# Designing a minibinder against RaiA

A histidine stands on a β-strand of RaiA, a ribosome-associated translation inhibitor from Denitromonas, where it meets a serine and a phenylalanine of a 78-residue helical minibinder. Every structure and binding effect here is computed, not measured.

Target: MMHVDIKSQGFEMTPALRNYTLQRLQSSLGRIRDRARHVSVHLSDENGPRGGVDKRCLVAIHIAGGAPVVIEDTREDMYSAIDRVSKRAMNSLMRRLSRTHARRGRESRRPVMDALANTDEPA

Starting binder: DDDDDDDNDTGSFAAFLSKHLTRLSKAIEAAGKDPAKRPELRRALLEILKEFRSKGWSESRFSFLLSIIIYYLEDYDQ

A model of the two together, with the target as the first chain:
């Protein structure tokens, strides 16, 4: 079971928002929840009634045996900020897991695959 | 020109956490393998707290940071 600790600042945390945050993170990180045992979330409203792009979500994912993944995003709507952070966090973890897999798989044994991946980047 | 990498949002709380929690995690691992490294772990913790204070960020961000540090230290003590 993945443990999620949520703190908030600058607005009233509702049960609906809390449940959404939990469910969204569990849905996004479900494939790796055995590796992400603890997730810290900070939700804040930077400007309050002035409006604008001021709803901030920060997520720190603590991974056993590795450096944490820390992602934040700021949107006009808190639900949107949570969605974006959840997706970006999973993408960052997938990229990190790919790097670990390549190291385990006899480093540089697949130069053809690396060459194909590099053709999209250097231009 | 070789350090032009913009995966890092500098100056933000997330960048602060990413940098310092990575250093803290490494210092904890090193101290677990070699007790002579424990003074370096204490120095890393002090530097995190001193640098956070210099940023002038909110008490809520400090409480959040402390909760994470405590989690890391309790896990190390296992």
């Amino acid at each position: 079971m993945m443990h999620v600790d949520i703190k908030s600042q600058g607005f009233e945390m509702t049960p609906a928002l809390r449940n959404y945050t939990l469910q969204r993170l569990q849905s996004s990180l479900g494939r790796i929840r055995d590796r992400a045992r603890h997730v810290s979330v900070h939700l804040s409203d930077e400007n309050g009634p002035r409006g604008g792009v001021d709803k901030r979500c920060l997520v720190a994912i603590h991974i056993a045996g590795g450096a944490p993944v820390v992602i934040e995003d700021t949107r006009e709507d808190m639900y949107s900020a949570i969605d974006r952070v959840s997706k970006r966090a999973m993408n960052s973890l997938m990229r990190r897991l790919s790097r670990t897999h390549a190291r385990r798989g006899r480093e540089s044994r697949r130069p053809v695959m690396d060459a194909l991946a590099n053709t999209d980047e250097p231009a | 020109d070789d350090d032009d990498d913009d995966d890092n949002d500098t100056g933000s709380f997330a960048a602060f956490l990413s940098k310092h929690l990575t250093r803290l995690s490494k210092a904890i691992e090193a101290a677990g393998k070699d007790p002579a490294k424990r003074p370096e772990l204490r120095r890393a913790l002090l530097e995190i707290l001193k640098e956070f204070r210099s940023k002038g960020w909110s008490e809520s961000r400090f409480s959040f940071l402390l909760s994470i540090i405590i989690y890391y230290l309790e896990d190390y003590d296992q």

Each trial makes swaps in the template, the best binder so far, and is compared with it.

Trial 1. Leu21 rests on target Pro68, Ile68 on target Ser40 and His62, and Tyr71 on target His38 and His62. What does L21M+I68V+Y71W do? Prediction: it binds worse. The binder shifts, and although Met21 and Trp71 keep their partners, Val68 only grazes target Ala60 and His62. Valine may be too short here.

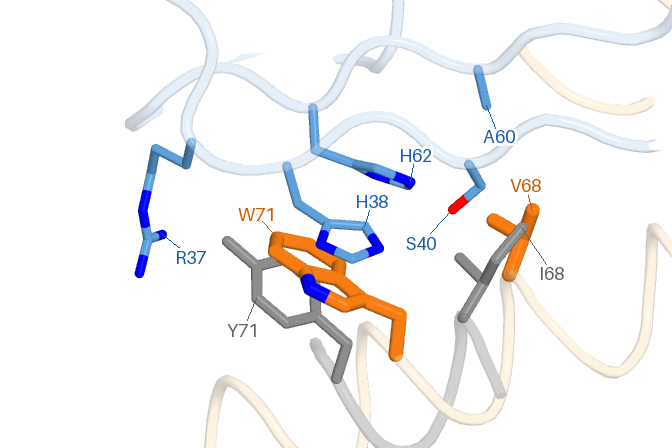
Y71W and I68V near target His38, Ser40 and His62, with old side chains gray, new ones orange and target residues blue. The close-ups each come from a single predicted structure, whose polar contacts are dashed; some don't hold up in repeat predictions, and the text doesn't count them.

Trial 2. Phe13, Ala14 and Leu21 touch target Leu58, Glu72 and Pro68 respectively, and Arg61 pairs with target Glu46 near Arg56. How does F13L+A14T+L21A+R61E fare? Prediction: far worse binding. Glu61 pairs with target Arg56, but the binder moves and its first helix loses contacts with target Leu58 and Ala67. Smaller hydrophobic side chains may seat that helix poorly.

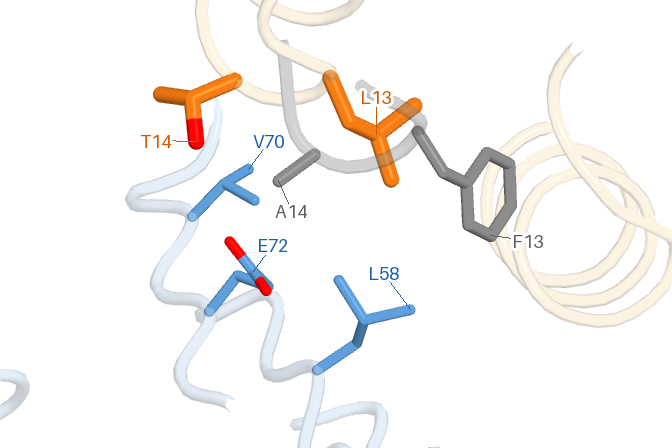
A14T and F13L beside target Leu58, Val70 and Glu72.

Trial 3. Thr22 touches target Ala67, Arg38 has no steady partner, and Tyr72 hydrogen-bonds to target His62. What follows from T22R+R38L+Y72Q? Prediction: this binds better and becomes the template. The pose shifts, Gln72 rests on target Pro68, and Arg22 only brushes Ala67. Leu38 and Leu41 now meet target Ala115 and Leu116, in a helix of the target's tail. That added hydrophobic patch plausibly helps.

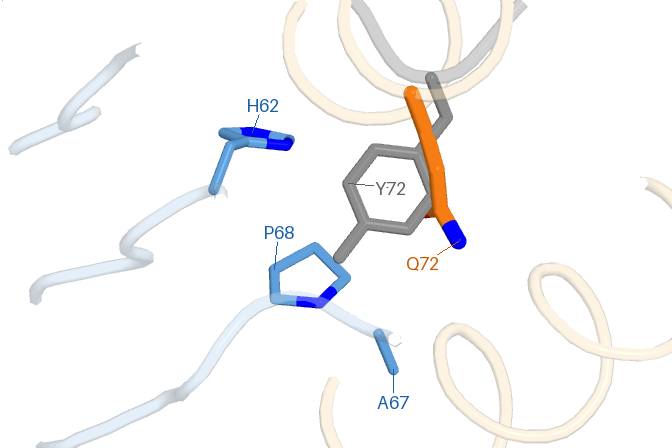
Y72Q near target His62 and Pro68, with the old binder laid onto the new pose.

Trial 4. Asp3 has no steady partner, Phe13 covers target Leu58, and Arg22 brushes target Ala67. What about D3E+F13R+R22G? Prediction: it binds far worse, with no reliable placement. A charge against leucine, or a helix loosened by glycine, could be responsible.

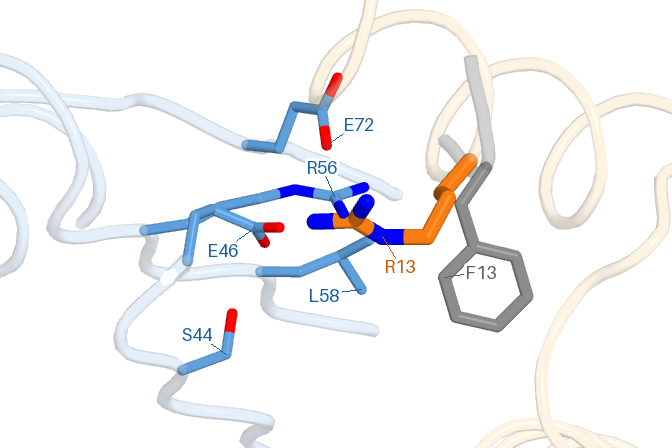
F13R near target Arg56 and Leu58, overlaid on the template's pose.

Trial 5. Ser12 grazes target Glu72, Leu17 covers target Leu58 and Val70, Ser25 hydrogen-bonds to target Ala67's backbone, and Glu29 has no steady partner. Where does S12Y+L17Y+S25T+E29Q lead? Prediction: to much worse binding, in a different pose. Tyr17 keeps only target Val70, and Thr25 touches target Gly66 without the hydrogen bond. Added bulk may displace the first helix.

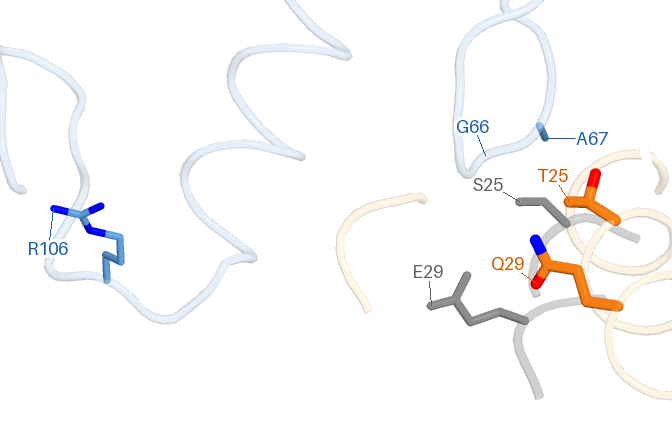
S25T and E29Q near target Gly66, Ala67 and Arg106.

Trial 6. Asp1 and Asp3 lack steady partners, Ile68 spans target Ser40, Ala60 and His62, and Gln72 meets target Pro68. How does D1E+D3E+I68L+Q72H compare? Prediction: it binds far worse. His72 keeps its partner, but Leu68 retains only Ala60, and the shifted binder loses target Ala115. Isoleucine's shape may suit this surface better than either leucine or valine.

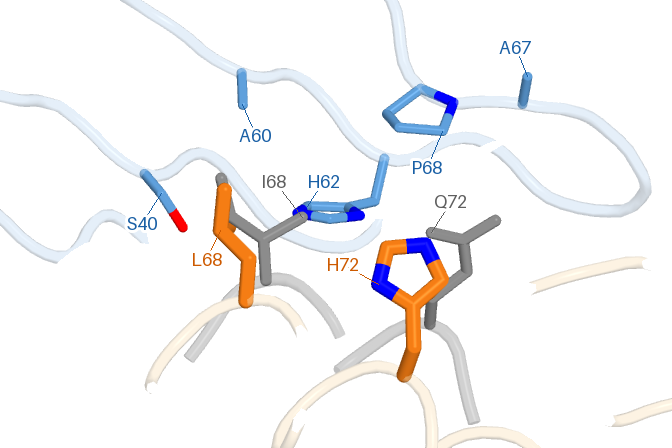
I68L and Q72H near target Ala60, His62 and Pro68.

Trial 7. Thr10 and Lys33 lack steady partners, Ser25 bonds to target Ala67's backbone, and Ser67 grazes target Lys7. What comes of T10M+S25A+K33R+S67T? Prediction: better binding, and this becomes the template. Ala25 nestles against target Gly66 and Ala67, while the other new side chains touch only lightly. Gly11's backbone now bonds to target Glu72, and Gln78 meets target Arg37. A small side chain seems to suit the Gly66 loop, though no swap can be credited alone.

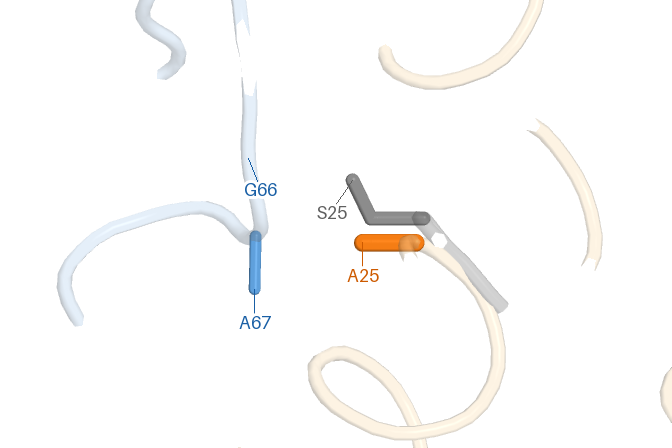
S25A against target Gly66 and Ala67.

Trial 8. Asp9 grazes target Glu72, Arg33 grazes target Arg104 and Gly105, and Leu38 touches target Ala115. Asp77 rests on target Pro111 and bonds to the backbone of Val112 and Met113. What does D9Q+R33L+L38D+D77K do? Prediction: binding is far worse, and no dependable pose emerges. Lysine cannot accept hydrogen bonds from backbone amides as aspartate can, and Asp38 probably suits the hydrophobic patch poorly.

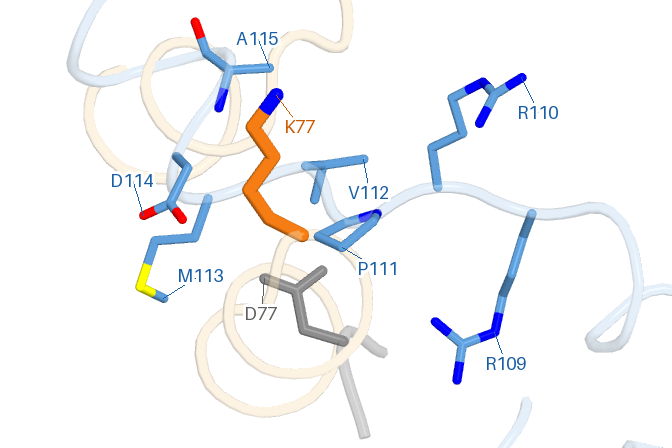
D77K near target Pro111, Val112 and Met113, overlaid on the template's pose.

Trial 9. Asn8 has no steady partner, Ser18 grazes target Val70, and Arg61 lies near the like-charged target Arg56. And N8E+S18K+R61Q? Prediction: it binds about as well, so the template stays. Lys18 rests on target Val70, and Gln61 brushes target Gln9 and His42. Relieved repulsion may be offset by Phe64 losing target Lys7.

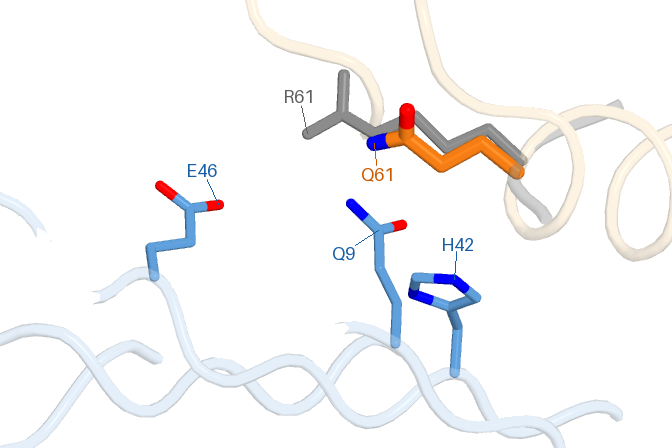
R61Q near target Gln9, His42 and Glu46.

Trial 10. Leu38, Arg42 and Gln72 touch target Ala115, Thr119 and Pro68 respectively, and Asp75 hydrogen-bonds to target His38. How does L38S+R42L+Q72L+D75S fare? Prediction: far worse binding. Only Leu72 keeps its partner, and the shifted binder also loses packing on target Met113 and Leu116. A loosened hold on the tail is a likely cause.

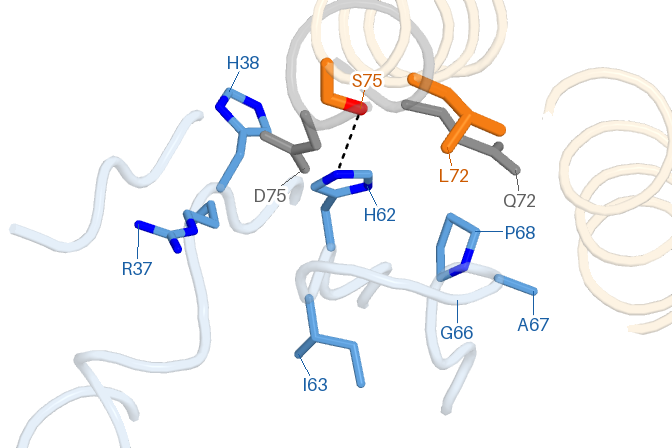
Q72L and D75S near target His38, His62 and Pro68.

Trial 11. Leu41 touches target Leu116, Gln72 target Pro68, and Glu74 target Met113. What follows from L41G+Q72L+E74Q? Prediction: this binds much worse. Gly41 and Gln74 make no steady contact, and Leu38 and Leu45 also let go of the tail. Glycine leaves no side chain to cover Leu116, which may undo the patch.

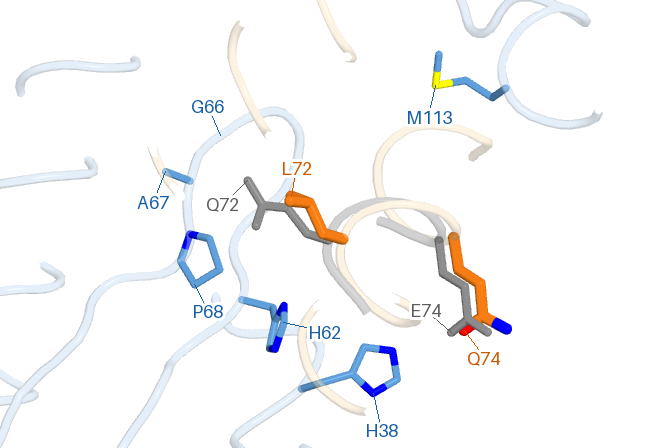
Q72L and E74Q near target Pro68 and Met113.

Trial 12. Leu21 meets target Pro68, Ile28 grazes target Val112, and Leu45 touches target Leu116. Phe64 lies across target Lys7, Ser40, Val41, His42 and Leu58. What about L21A+I28V+L45A+F64V? Prediction: it binds worse. Ala21 still reaches Pro68, but in the shifted pose Val64 keeps only His42, and Val28 and Ala45 lose the tail. The smaller side chains probably leave gaps on both surfaces.

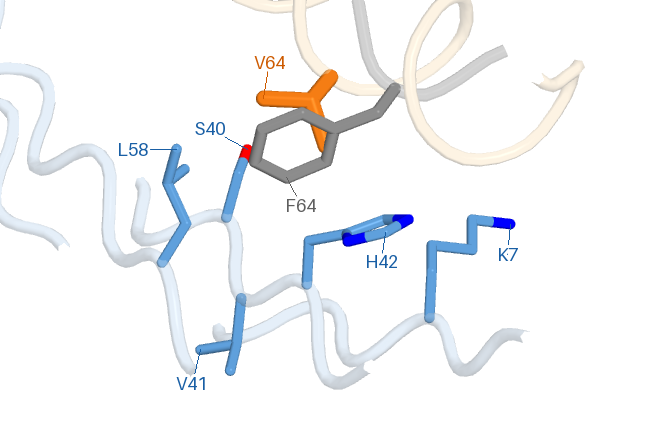
F64V over target Lys7, Ser40, His42 and Leu58.

Trial 13. Along the target's tail, the binder's Leu41 touches Leu116, its Arg42 touches Thr119, its Leu73 covers Met113 and Leu116, and its Tyr76 meets Arg109 and Val112. Where does L41I+R42P+L73M+Y76F lead? Prediction: to worse binding. The pose shifts and none of the new residues holds a steady contact. Proline may distort the second helix, though the subtler swaps could also matter.

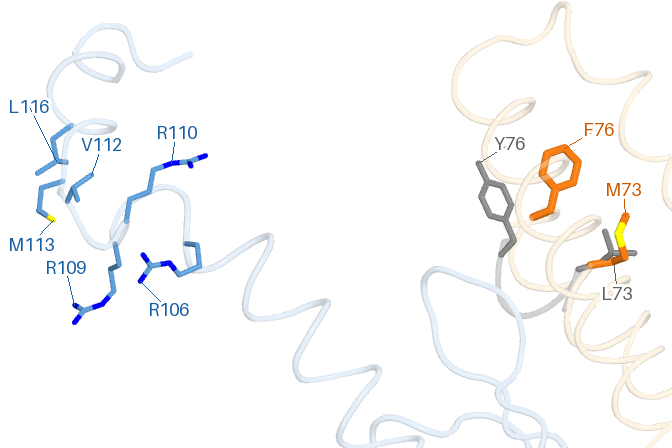
Y76F and L73M near target Arg109, Val112, Met113 and Leu116.

Trial 14. Asp7 forms a salt bridge with target Arg84, Asp9 and Ala31 graze target Glu72 and Val112, and Phe64 covers the sheet around target His42. How does D7E+D9S+A31V+F64D compare? Prediction: it binds far worse. The binder shifts and the salt bridge goes. Asp64 hydrogen-bonds to His42, which seems a poor trade for the ring's broad coverage.

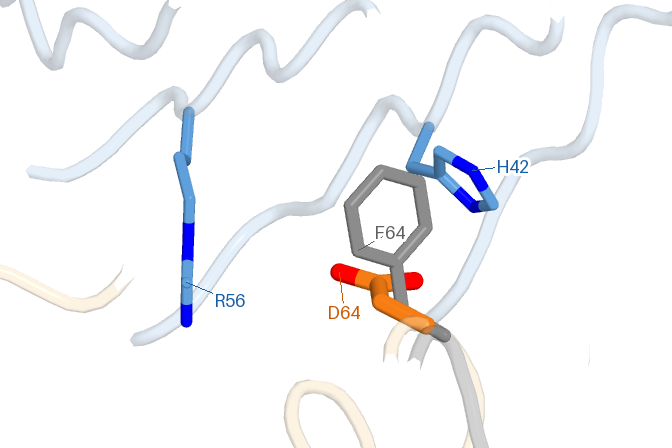
F64D near target His42 and Arg56, with the old binder laid onto the new pose.

Trial 15. Leu21 touches target Pro68, Tyr71 target His38 and His62, and Glu74 target Met113. What comes of L21I+Y71W+E74D? Prediction: much worse binding. Ile21 keeps Pro68, but Trp71 leaves His62 for target Val39 and Ser40, and Asp74 loses Met113. Tryptophan kept both histidines in trial 1, so its bulk alone may not explain this shifted pose.

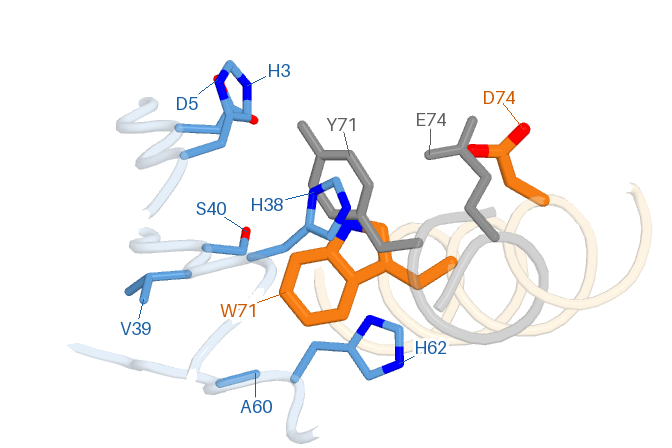
Y71W and E74D, with target His38, Val39, Ser40 and His62.

Trial 16. Phe13 rests on target Leu58, Ala14 on target Glu72, and Ile70 grazes target Met113. What does F13L+A14L+I70L do? Prediction: it binds far worse and cannot be placed with confidence. Losing the ring at 13 or crowding position 14 might unseat the first helix.

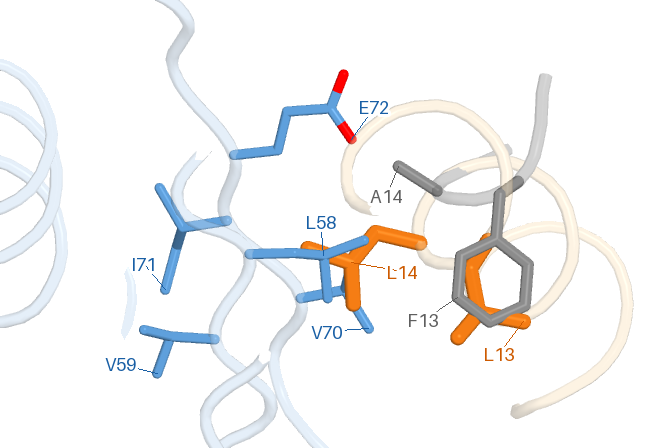
A14L and F13L near target Leu58, Val70 and Glu72, overlaid on the template's pose.

Trial 17. Asn8 has no steady partner, while Gly11's backbone and Ala14 both meet target Glu72. And N8D+G11S+A14L? Prediction: binding is far worse. Leu14 still touches Glu72, but the backbone hydrogen bond disappears and Leu17 loses target Leu58. This close approach may need very small residues.

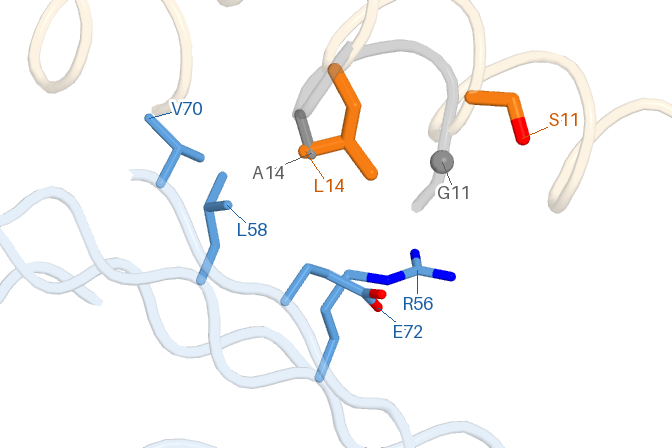
A14L and G11S near target Leu58 and Glu72.

Trial 18. Leu41 touches target Leu116, Phe64 spans the sheet around target His42, and Gln78 bonds to target Arg37 and Arg109. How does L41D+F64L+Q78I fare? Prediction: far worse binding, with no trustworthy pose. A charge in the hydrophobic patch, a lost ring and a lost side-chain hydrogen bond could each contribute.

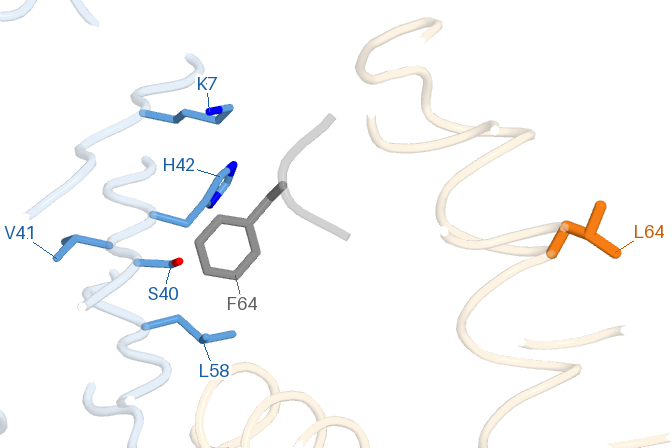
F64L over target Lys7, His42 and Leu58, overlaid on the template's pose.

The best design comes from trial 7 and carries T10M+T22R+S25A+K33R+R38L+S67T+Y72Q. It is predicted to bind better than the start, with a confidently modelled interface.

Final binder: DDDDDDDNDMGSFAAFLSKHLRRLAKAIEAAGRDPAKLPELRRALLEILKEFRSKGWSESRFSFLLTIIIYQLEDYDQ

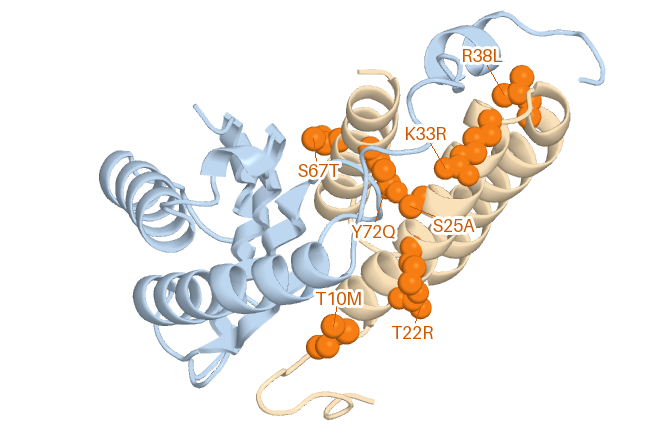
The final complex, with the target pale blue, the binder pale orange and changed side chains as orange spheres.

What does this target want? Since swaps always come in groups, preferences at single positions are inferences. On the sheet, the predictions favor the binder's Phe64 across target His42 and its neighbors, Ile68 against target Ala60 and His62, and Tyr71 against target His38 and His62. In and just before the first helix, they favor Phe13 and Leu17 on target Leu58, Leu21 on target Pro68, tiny Gly11 and Ala14 beside target Glu72, and Ala25 against the target's Gly66 loop.

For the target's tail, they favor binder leucines at 38, 41, 45 and 73 covering target Met113, Ala115 and Leu116, with the binder's Asp77 bonding to the backbone nearby. They weigh against shrinking Phe64, enlarging Ala14, and putting charge, glycine or proline into the helix faces that carry these hydrophobic contacts.